# Fitting a nanobody to a DUF2262 protein

How can a binder cover greasy side chains when acidic groups and loop backbone lie right beside them? Burying a nonpolar surface is generally favorable, but a polar group stripped of water needs a new partner. This is the problem posed by the site studied here, on a DUF2262 domain-containing protein from Betaproteobacteria. All structures and binding outcomes below are computed predictions, and none comes from an experiment.

Target sequence: MFDFLRQRRFEDSELGQFTRVRTMWFPVKTQDCLCVSMEGGKEQPSSEVVEVARRLLREPNHLVQAAESFVRSHDGAQEFIAGHGELVCDGFTVYESGKFSVEFSLTGWADAMITVPFEGSEPCAVSLGD

Starting nanobody (VHH) sequence: QVQLVESGGGSVQAGGSLRLSCAASGTIDSIRAMGWFRQAPGKEREGVAALKTVNGNTYYADSVKGRFTVSLDNAKNTVYLQMNSLKPEDTALYYCAASLFRGGRLLKASSYHYWGQGTQVTVSA

The two are predicted to dock like this:
């Protein structure tokens, strides 16, 4: 039997259900736009990663605002964004280390990807890719 | 868990139109994006159009902007690609794809987790 017929599910009482593809656990779709994806092994994400995800979603707005402000003050990111529509927050990614990033996309450029890693509660860099 | 079946391919003369369909079934609740890709003989697969399922926003490769339209019928779980003003350069095997990713890189094949078998489009001069 091929693995595509088996479905890995992880359920958390606060975060809801997740399914795994490759190295990432993705939320099963809800109505909400902001969400958290988690790196993790085939069985489930670590308890540390899950707790970070819970903390992020309890009060996400100040982190998203800090990340957006950091991007808008970043010279390379300003050039990257210019002429490509609006910056859209896509949510959080939590890594196996327990660190996290805020993710953005652009409405006018399909392949644009902007990643803002954090140290604690502070944005510390901007990664720009396509 | 997700199955994608394309239809609507065929042969047309340059300047003509075709509408491709992609019926999705299975565990489709987790799909965040749907995309259309194409591959001509001897070339790499390239992204053509994409749609985010949460808000319906659409994206196009520069080579097809203004000519192609991607759309979603939620009631039928079907994604369409309306292709107008077709050119011989549009000749390719067209694939429907679905992604669990919620962000960018919507025209990159590596962003997509589920793929259809493809439908041939041939545009003669």
């Amino acid at each position: 039997m091929f693995d595509f017929l088996r479905q890995r599910r992880f359920e958390d009482s606060e975060l809801g259900q997740f399914t795994r593809v490759r190295t990432m656990w993705f939320p099963v779709k809800t109505q909400d736009c902001l969400c958290v994806s988690m790196e993790g092994g085939k069985e489930q994400p670590s308890s540390e990663v899950v707790e970070v995800a819970r903390r992020l979603l309890r009060e996400p707005n100040h982190l998203v605002q800090a990340a957006e402000s950091f991007v808008r003050s970043h010279d390379g990111a300003q050039e990257f964004i210019a002429g490509h529509g609006e910056l859209v927050c896509d949510g959080f990614t939590v890594y196996e280390s327990g660190k996290f990033s805020v993710e953005f996309s652009l409405t006018g450029w399909a392949d644009a990807m902007i990643t803002v890693p954090f140290e604690g509660s502070e944005p510390c860099a901007v990664s720009l890719g396509d | 868990q997700v199955q994608l079946v394309e239809s609507g391919g065929g042969s047309v003369q340059a300047g003509g139109s075709l509408r491709l369909s992609c019926a999705a079934s299975g565990t489709i609740d987790s799909i965040r994006a749907m995309g259309w890709f194409r591959q001509a003989p001897g070339k790499e697969r390239e992204g053509v159009a994409a749609l985010k399922t949460v808000n319906g926003n659409t994206y196009y490769a520069d080579s097809v902007k203004g000519r192609f339209t991607v759309s979603l019928d939620n009631a039928k779980n079907t994604v369409y690609l309306q292709m107008n003003s077709l050119k011989p350069e549009d000749t390719a095997l067209y694939y429907c794809a679905a992604s669990l990713f919620r962000g960018g890189r919507l025209l990159k094949a590596s962003s997509y987790h589920y793929w259809g078998q493809g439908t041939q489009v041939t545009v003669s001069a």

Residues are numbered sequentially along each chain, not by an antibody convention. Each candidate makes one replacement in the nanobody and is compared with the incumbent, the best design so far.

## CDR1 and the CDR3 glycines

Binder Ser30, in CDR1, only grazes target Thr19 and Val28. What does Ser30Pro do? It is predicted to be tolerated, with no real gain, so the starting design stays. Proline rests against both target residues, while binder Arg102 loses a hydrogen bond to the backbone of target Asp90. The gain and loss may cancel.

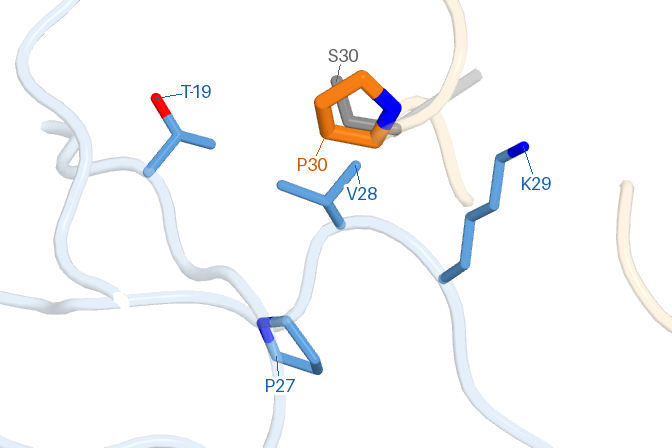
Ser30Pro near target Thr19 and Val28, with the old side chain gray, the new one orange and target residues blue. Here and below, any dashes link polar atoms that lie close in one sampled model; the description keeps to bonds found in a majority of the models.

In CDR3, binder Gly103 lies in faint contact with target Asp90 and Ser105. How does Gly103His fare? This candidate is a poorer predicted binder and is set aside. Histidine packs against target Asp90, Glu103 and Met113, but its ring may shield the acids from water or strain a loop that relies on glycine's flexibility.

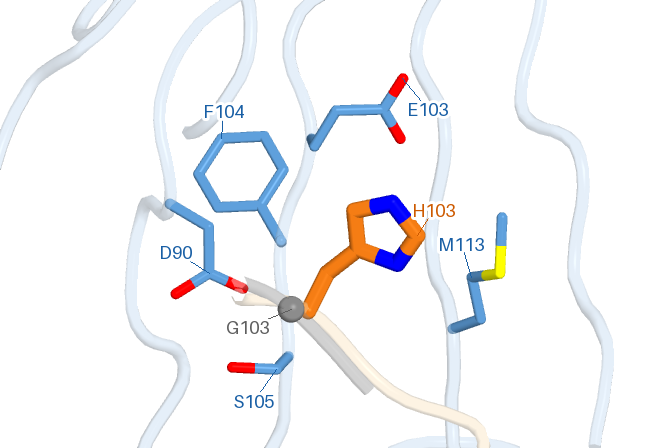
Gly103His beside target Asp90, Glu103 and Met113.

What if Ser30Glu puts a charge where the binder's serine brushes target Thr19 and Val28? The modelled interaction is essentially unchanged, as is the incumbent. Glutamate leans on Val28 without finding a salt bridge, so its charge seems to add little. Binder Ser110 also loses its backbone hydrogen bond to target Arg22.

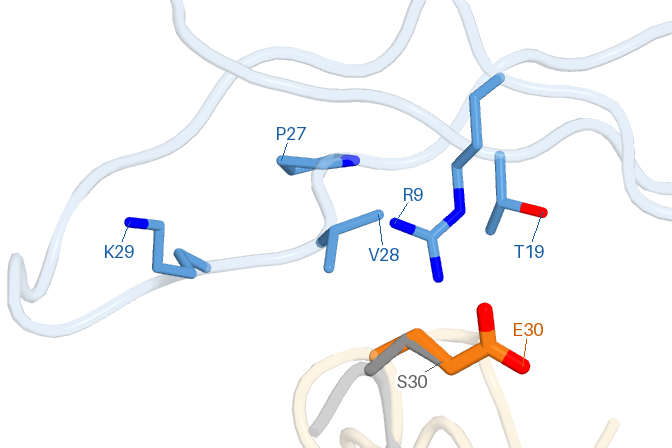
Ser30Glu with target Arg9, Thr19 and Val28.

And Ser30Ala, which removes the hydroxyl from that same serine beside target Thr19 and Val28? It is predicted to be advantageous, and the candidate becomes the incumbent. Alanine packs on Val28, and their backbones form a hydrogen bond. Proline and glutamate also pack there without benefit, so the likely advantage is a small side chain that lets the backbones meet.

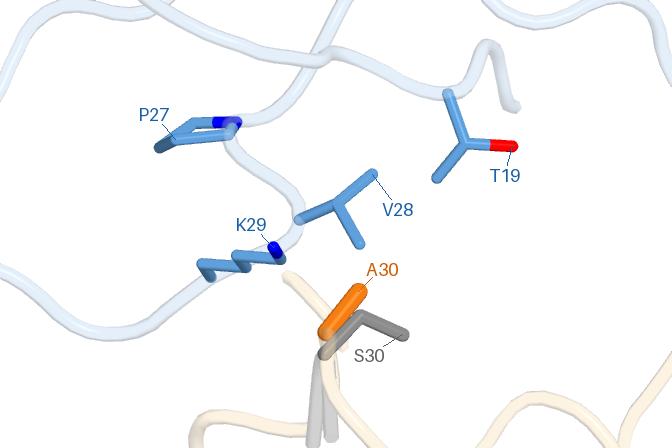
Ser30Ala next to target Pro27, Val28 and Lys29.

Binder Gly104 skims target Asp90, Ser105, Ala110 and Ala112. What follows from adding a methyl group with Gly104Ala? The candidate is predicted to bind far worse and is dropped. Alanine touches target Met113, which hardly explains such a loss. Perhaps the loop needs backbone angles that favor glycine, or passes too close to the target for any side chain.

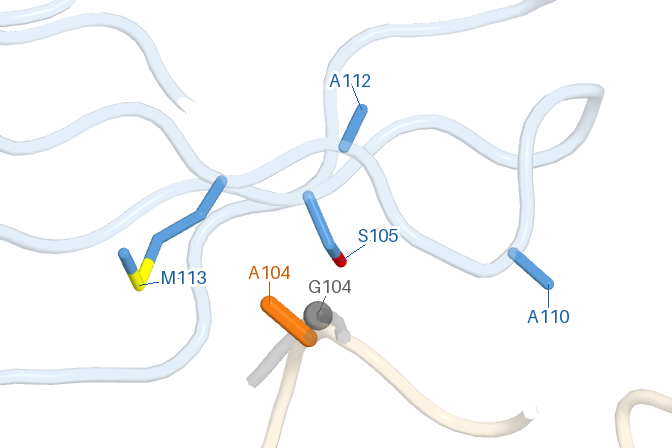
Gly104Ala among target Ser105, Ala110, Ala112 and Met113.

## The base and middle of CDR3

Binder His113 rests on target Val21 and Phe26. What is the effect of His113Asp? The modelled interaction gets weaker, and the incumbent holds. Aspartate keeps the Val21 contact and forms a salt bridge with target Arg22, while binder Arg105 gains a backbone hydrogen bond with target Asp111. The Phe26 contact disappears, however, suggesting that ring packing is worth more here than an ion pair.

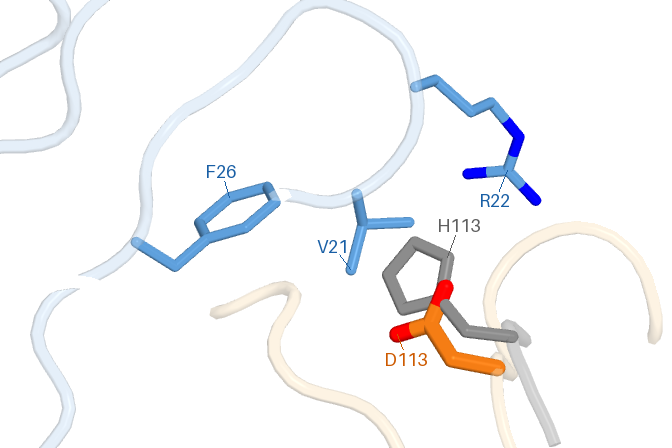
His113Asp with target Val21, Arg22 and Phe26.

How does Gly103Phe affect the binder position that just reaches target Asp90 and Ser105? It is predicted to be harmful and is not kept. Phenylalanine presses on target Asp90 and Glu103, and binder Arg105 again gains the backbone bond with target Asp111. Since both a polar and a nonpolar ring fare worse, bulk or lost flexibility is the likely cause.

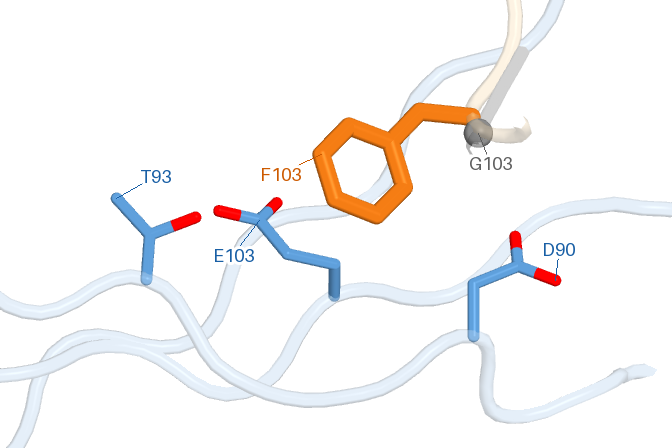
Gly103Phe near target Asp90, Thr93 and Glu103.

What about a positive charge, His113Arg, in place of the binder's ring on target Val21 and Phe26? This is predicted to be severely damaging, so histidine stays. Arginine makes only glancing contact with target Phe4 and Val21. Elsewhere, binder Arg32 gains packing on target Pro27, and binder Arg105 the backbone bond with target Asp111. Like aspartate, arginine gives up Phe26, and it may also be repelled by target Arg22.

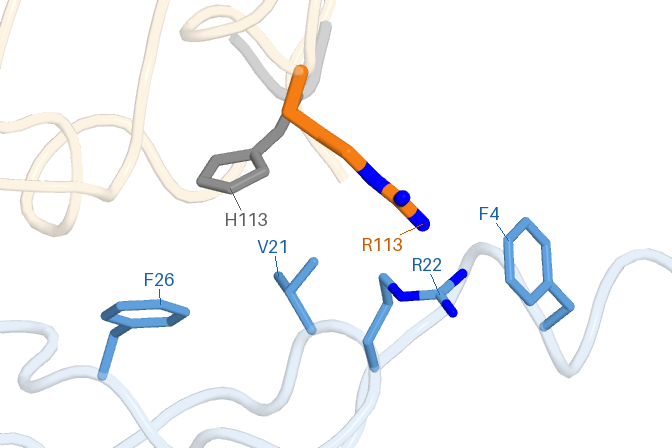
His113Arg with target Phe4, Val21, Arg22 and Phe26.

In the incumbent, binder Arg102 lies against target Cys35 and Asp90. What happens when Arg102Ala shortens it? The result is a better predicted binder, which takes over as incumbent and retains Ala30. Alanine scarcely reaches Asp90, but binder Arg32 now packs on target Pro27 and Cys35 and hydrogen-bonds to the backbone of target Lys29. Plausibly the two arginines compete for space, and removing one lets the other settle.

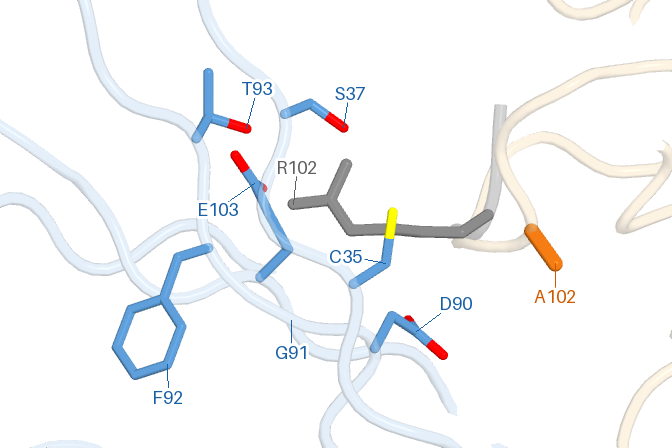
Arg102Ala near target Cys35, Ser37 and Asp90.

With its neighbor now alanine, binder Gly103 still grazes target Asp90 and Ser105. How does Gly103Phe fare in this setting? It is predicted to bind worse, and glycine remains. The ring packs on target Cys35, Asp90 and Glu103, and binder Tyr59 gains contact with target Trp109. Binder Arg32, though, loses its hold on target Pro27 and Lys29, which again suggests that bulk here disturbs the fit.

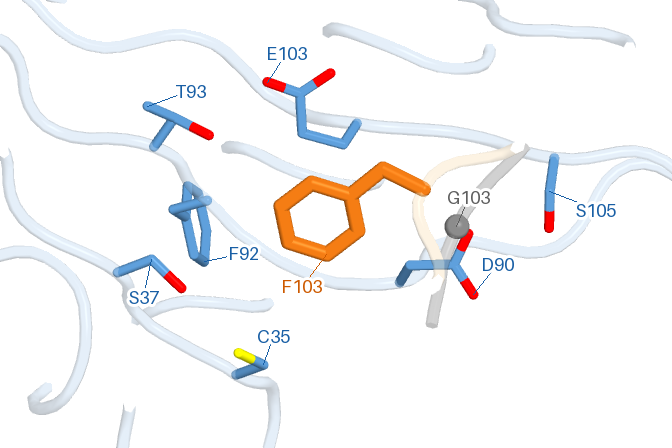
Gly103Phe among target Cys35, Asp90 and Glu103.

## Contacts across the three loops

In CDR2, binder Val54 touches target Cys33. What does removing its side chain with Val54Gly do? The replacement is predicted to be harmless but no improvement, so the incumbent stands. Glycine makes no lasting target contact, and binder Arg32 stops packing on target Pro27. Valine's contact apparently contributes little.

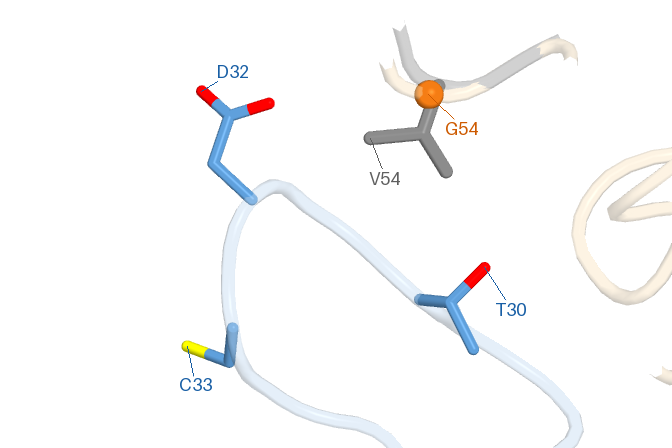
Val54Gly beside target Thr30, Asp32 and Cys33.

Binder Phe101 spreads across target Phe26, Cys35, Asp90 and Glu103. What comes of Phe101Ala? Predicted binding stays about level, and the incumbent is retained. Alanine keeps only the Phe26 contact, and binder Arg105 loses its backbone bond with target Asp111. The contacts do not explain this tolerance, although covering acids with a nonpolar ring may earn little to begin with.

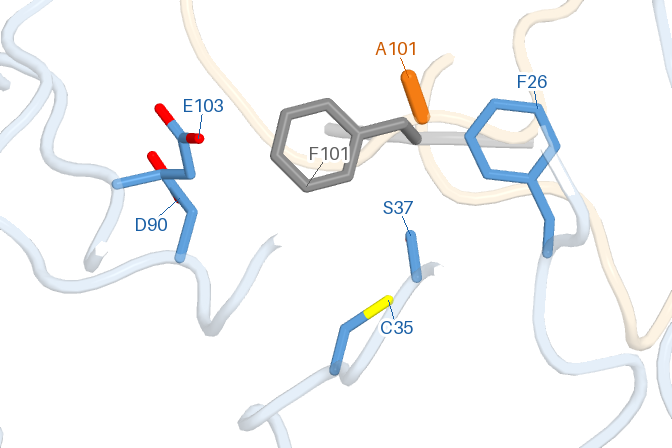
Phe101Ala with target Phe26, Cys35, Asp90 and Glu103.

Binder Leu100 sits on target Val21 and Phe26. How does an aromatic ring compare in Leu100Phe? It is predicted to be tolerated, without displacing the incumbent. Phenylalanine keeps both contacts and adds target Thr19, while binder Arg32 loses its hydrogen bond to the backbone of target Lys29. Either hydrophobic side chain seems adequate for this patch.

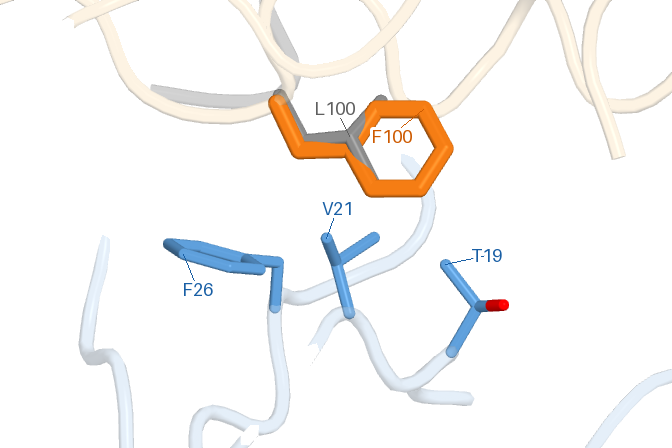
Leu100Phe against target Thr19, Val21 and Phe26.

Binder Arg105 pairs its backbone with target Ala110 and Asp111, packs on target Met113 and Asp130, and hydrogen-bonds to the backbone of Asp130. What does Arg105Asn change? The modelled interaction gets much weaker, and the candidate is discarded. No reliable bound arrangement emerges, so its contacts cannot be read. Asparagine probably lacks the reach and charge that let arginine secure this stretch of CDR3.

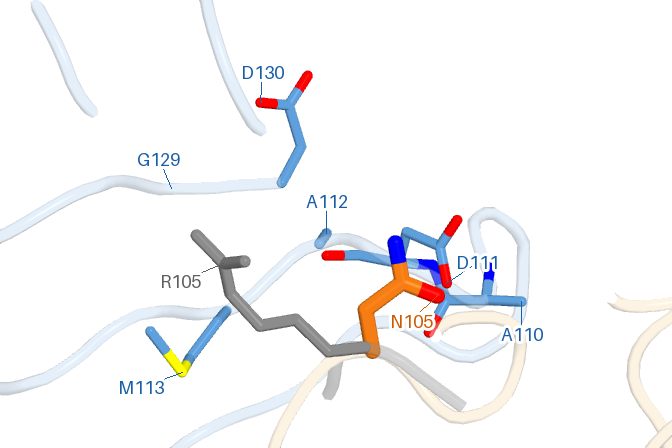
Arg105Asn, laid onto the earlier design's pose, with target Ala110, Asp111, Met113 and Asp130.

Binder His113 still covers target Val21 and Phe26. What does His113Asp do now that Ala102 is present? It is predicted to be damaging, and the incumbent stays. Aspartate again keeps Val21 and trades Phe26 for a salt bridge with target Arg22, while binder Arg32 loses its packing on target Pro27. The repeat strengthens the inference that the ring matters.

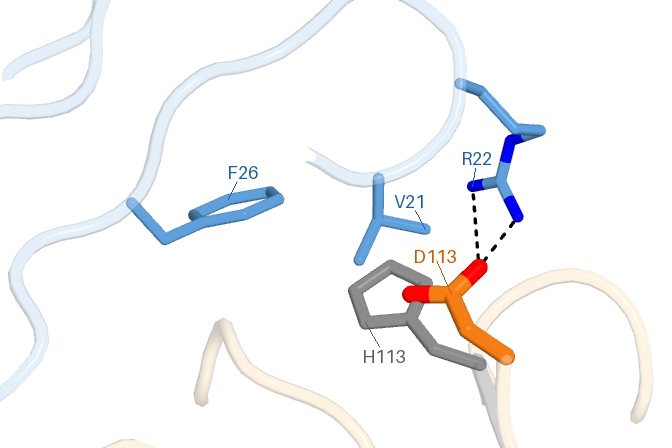
His113Asp beside target Val21, Arg22 and Phe26.

What if Val54Leu lengthens the binder side chain that touches target Cys33? The candidate is predicted to bind about as well as the incumbent and is not adopted. Leucine keeps the Cys33 contact, while binder Arg32 loses its Pro27 packing and Lys29 hydrogen bond on the target. With glycine, valine and leucine all comparable, size seems to matter little here.

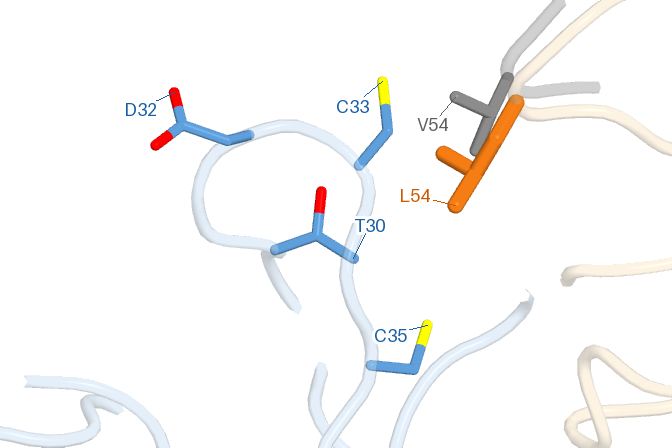
Val54Leu near target Asp32, Cys33 and Cys35.

Binder Asp29, in CDR1, hydrogen-bonds through its backbone to target Thr30. What is the effect of removing its charge with Asp29Asn? The replacement is predicted to be harmless, with no clear benefit, and aspartate stays. The backbone bond persists, which probably explains why the side chain makes little difference. Binder Thr27 gains contact with target Val28, and binder Arg32 loses its packing on target Pro27.

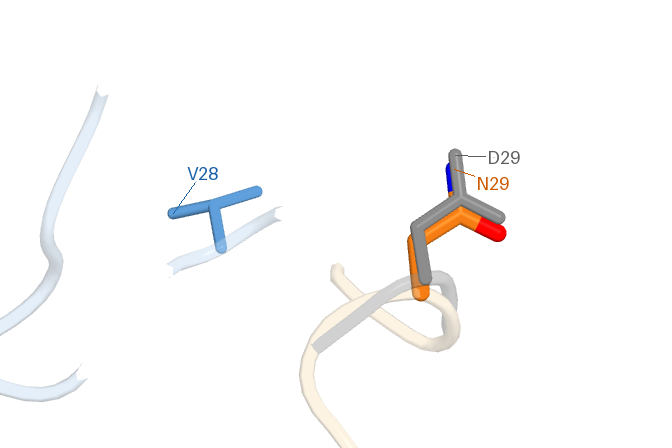
Asp29Asn near target Val28.

## The whole interface

The best design carries Ser30Ala and Arg102Ala. It is predicted to bind far better than the starting nanobody, and its interface is modelled with confidence.

Final nanobody sequence: QVQLVESGGGSVQAGGSLRLSCAASGTIDAIRAMGWFRQAPGKEREGVAALKTVNGNTYYADSVKGRFTVSLDNAKNTVYLQMNSLKPEDTALYYCAASLFAGGRLLKASSYHYWGQGTQVTVSA

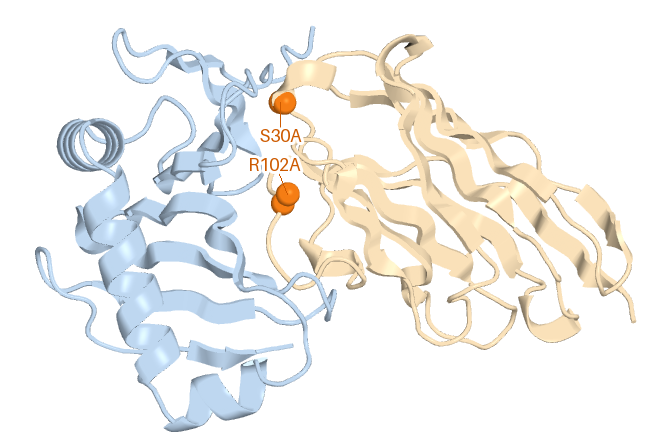
The final complex, with the target pale blue, the binder pale orange and the side chains that differ from the start as orange spheres.

The predictions favor a binder that holds the target's Ala110–Asp111 loop through the backbone of CDR3 residues 105 to 107, with a long arginine at 105 reaching target Met113 and Asp130. Binder Lys52 and Lys108 form salt bridges with target Asp90 and Asp111, respectively, though neither lysine is tested by a replacement. Over target Val21 and Phe26, the models prefer histidine at binder position 113 and accept leucine or phenylalanine at 100.

Elsewhere they favor small side chains: alanine at binder position 30 to meet the backbone of target Val28, alanine at 102 to leave room for binder Arg32, and glycine at 103 and 104. Binder positions 29, 54 and 101 accept the replacements tried. The changes to avoid, on these predictions, are adding bulk at either glycine, shortening Arg105 to asparagine, and exchanging the His113 ring for aspartate or arginine, even when a new salt bridge results.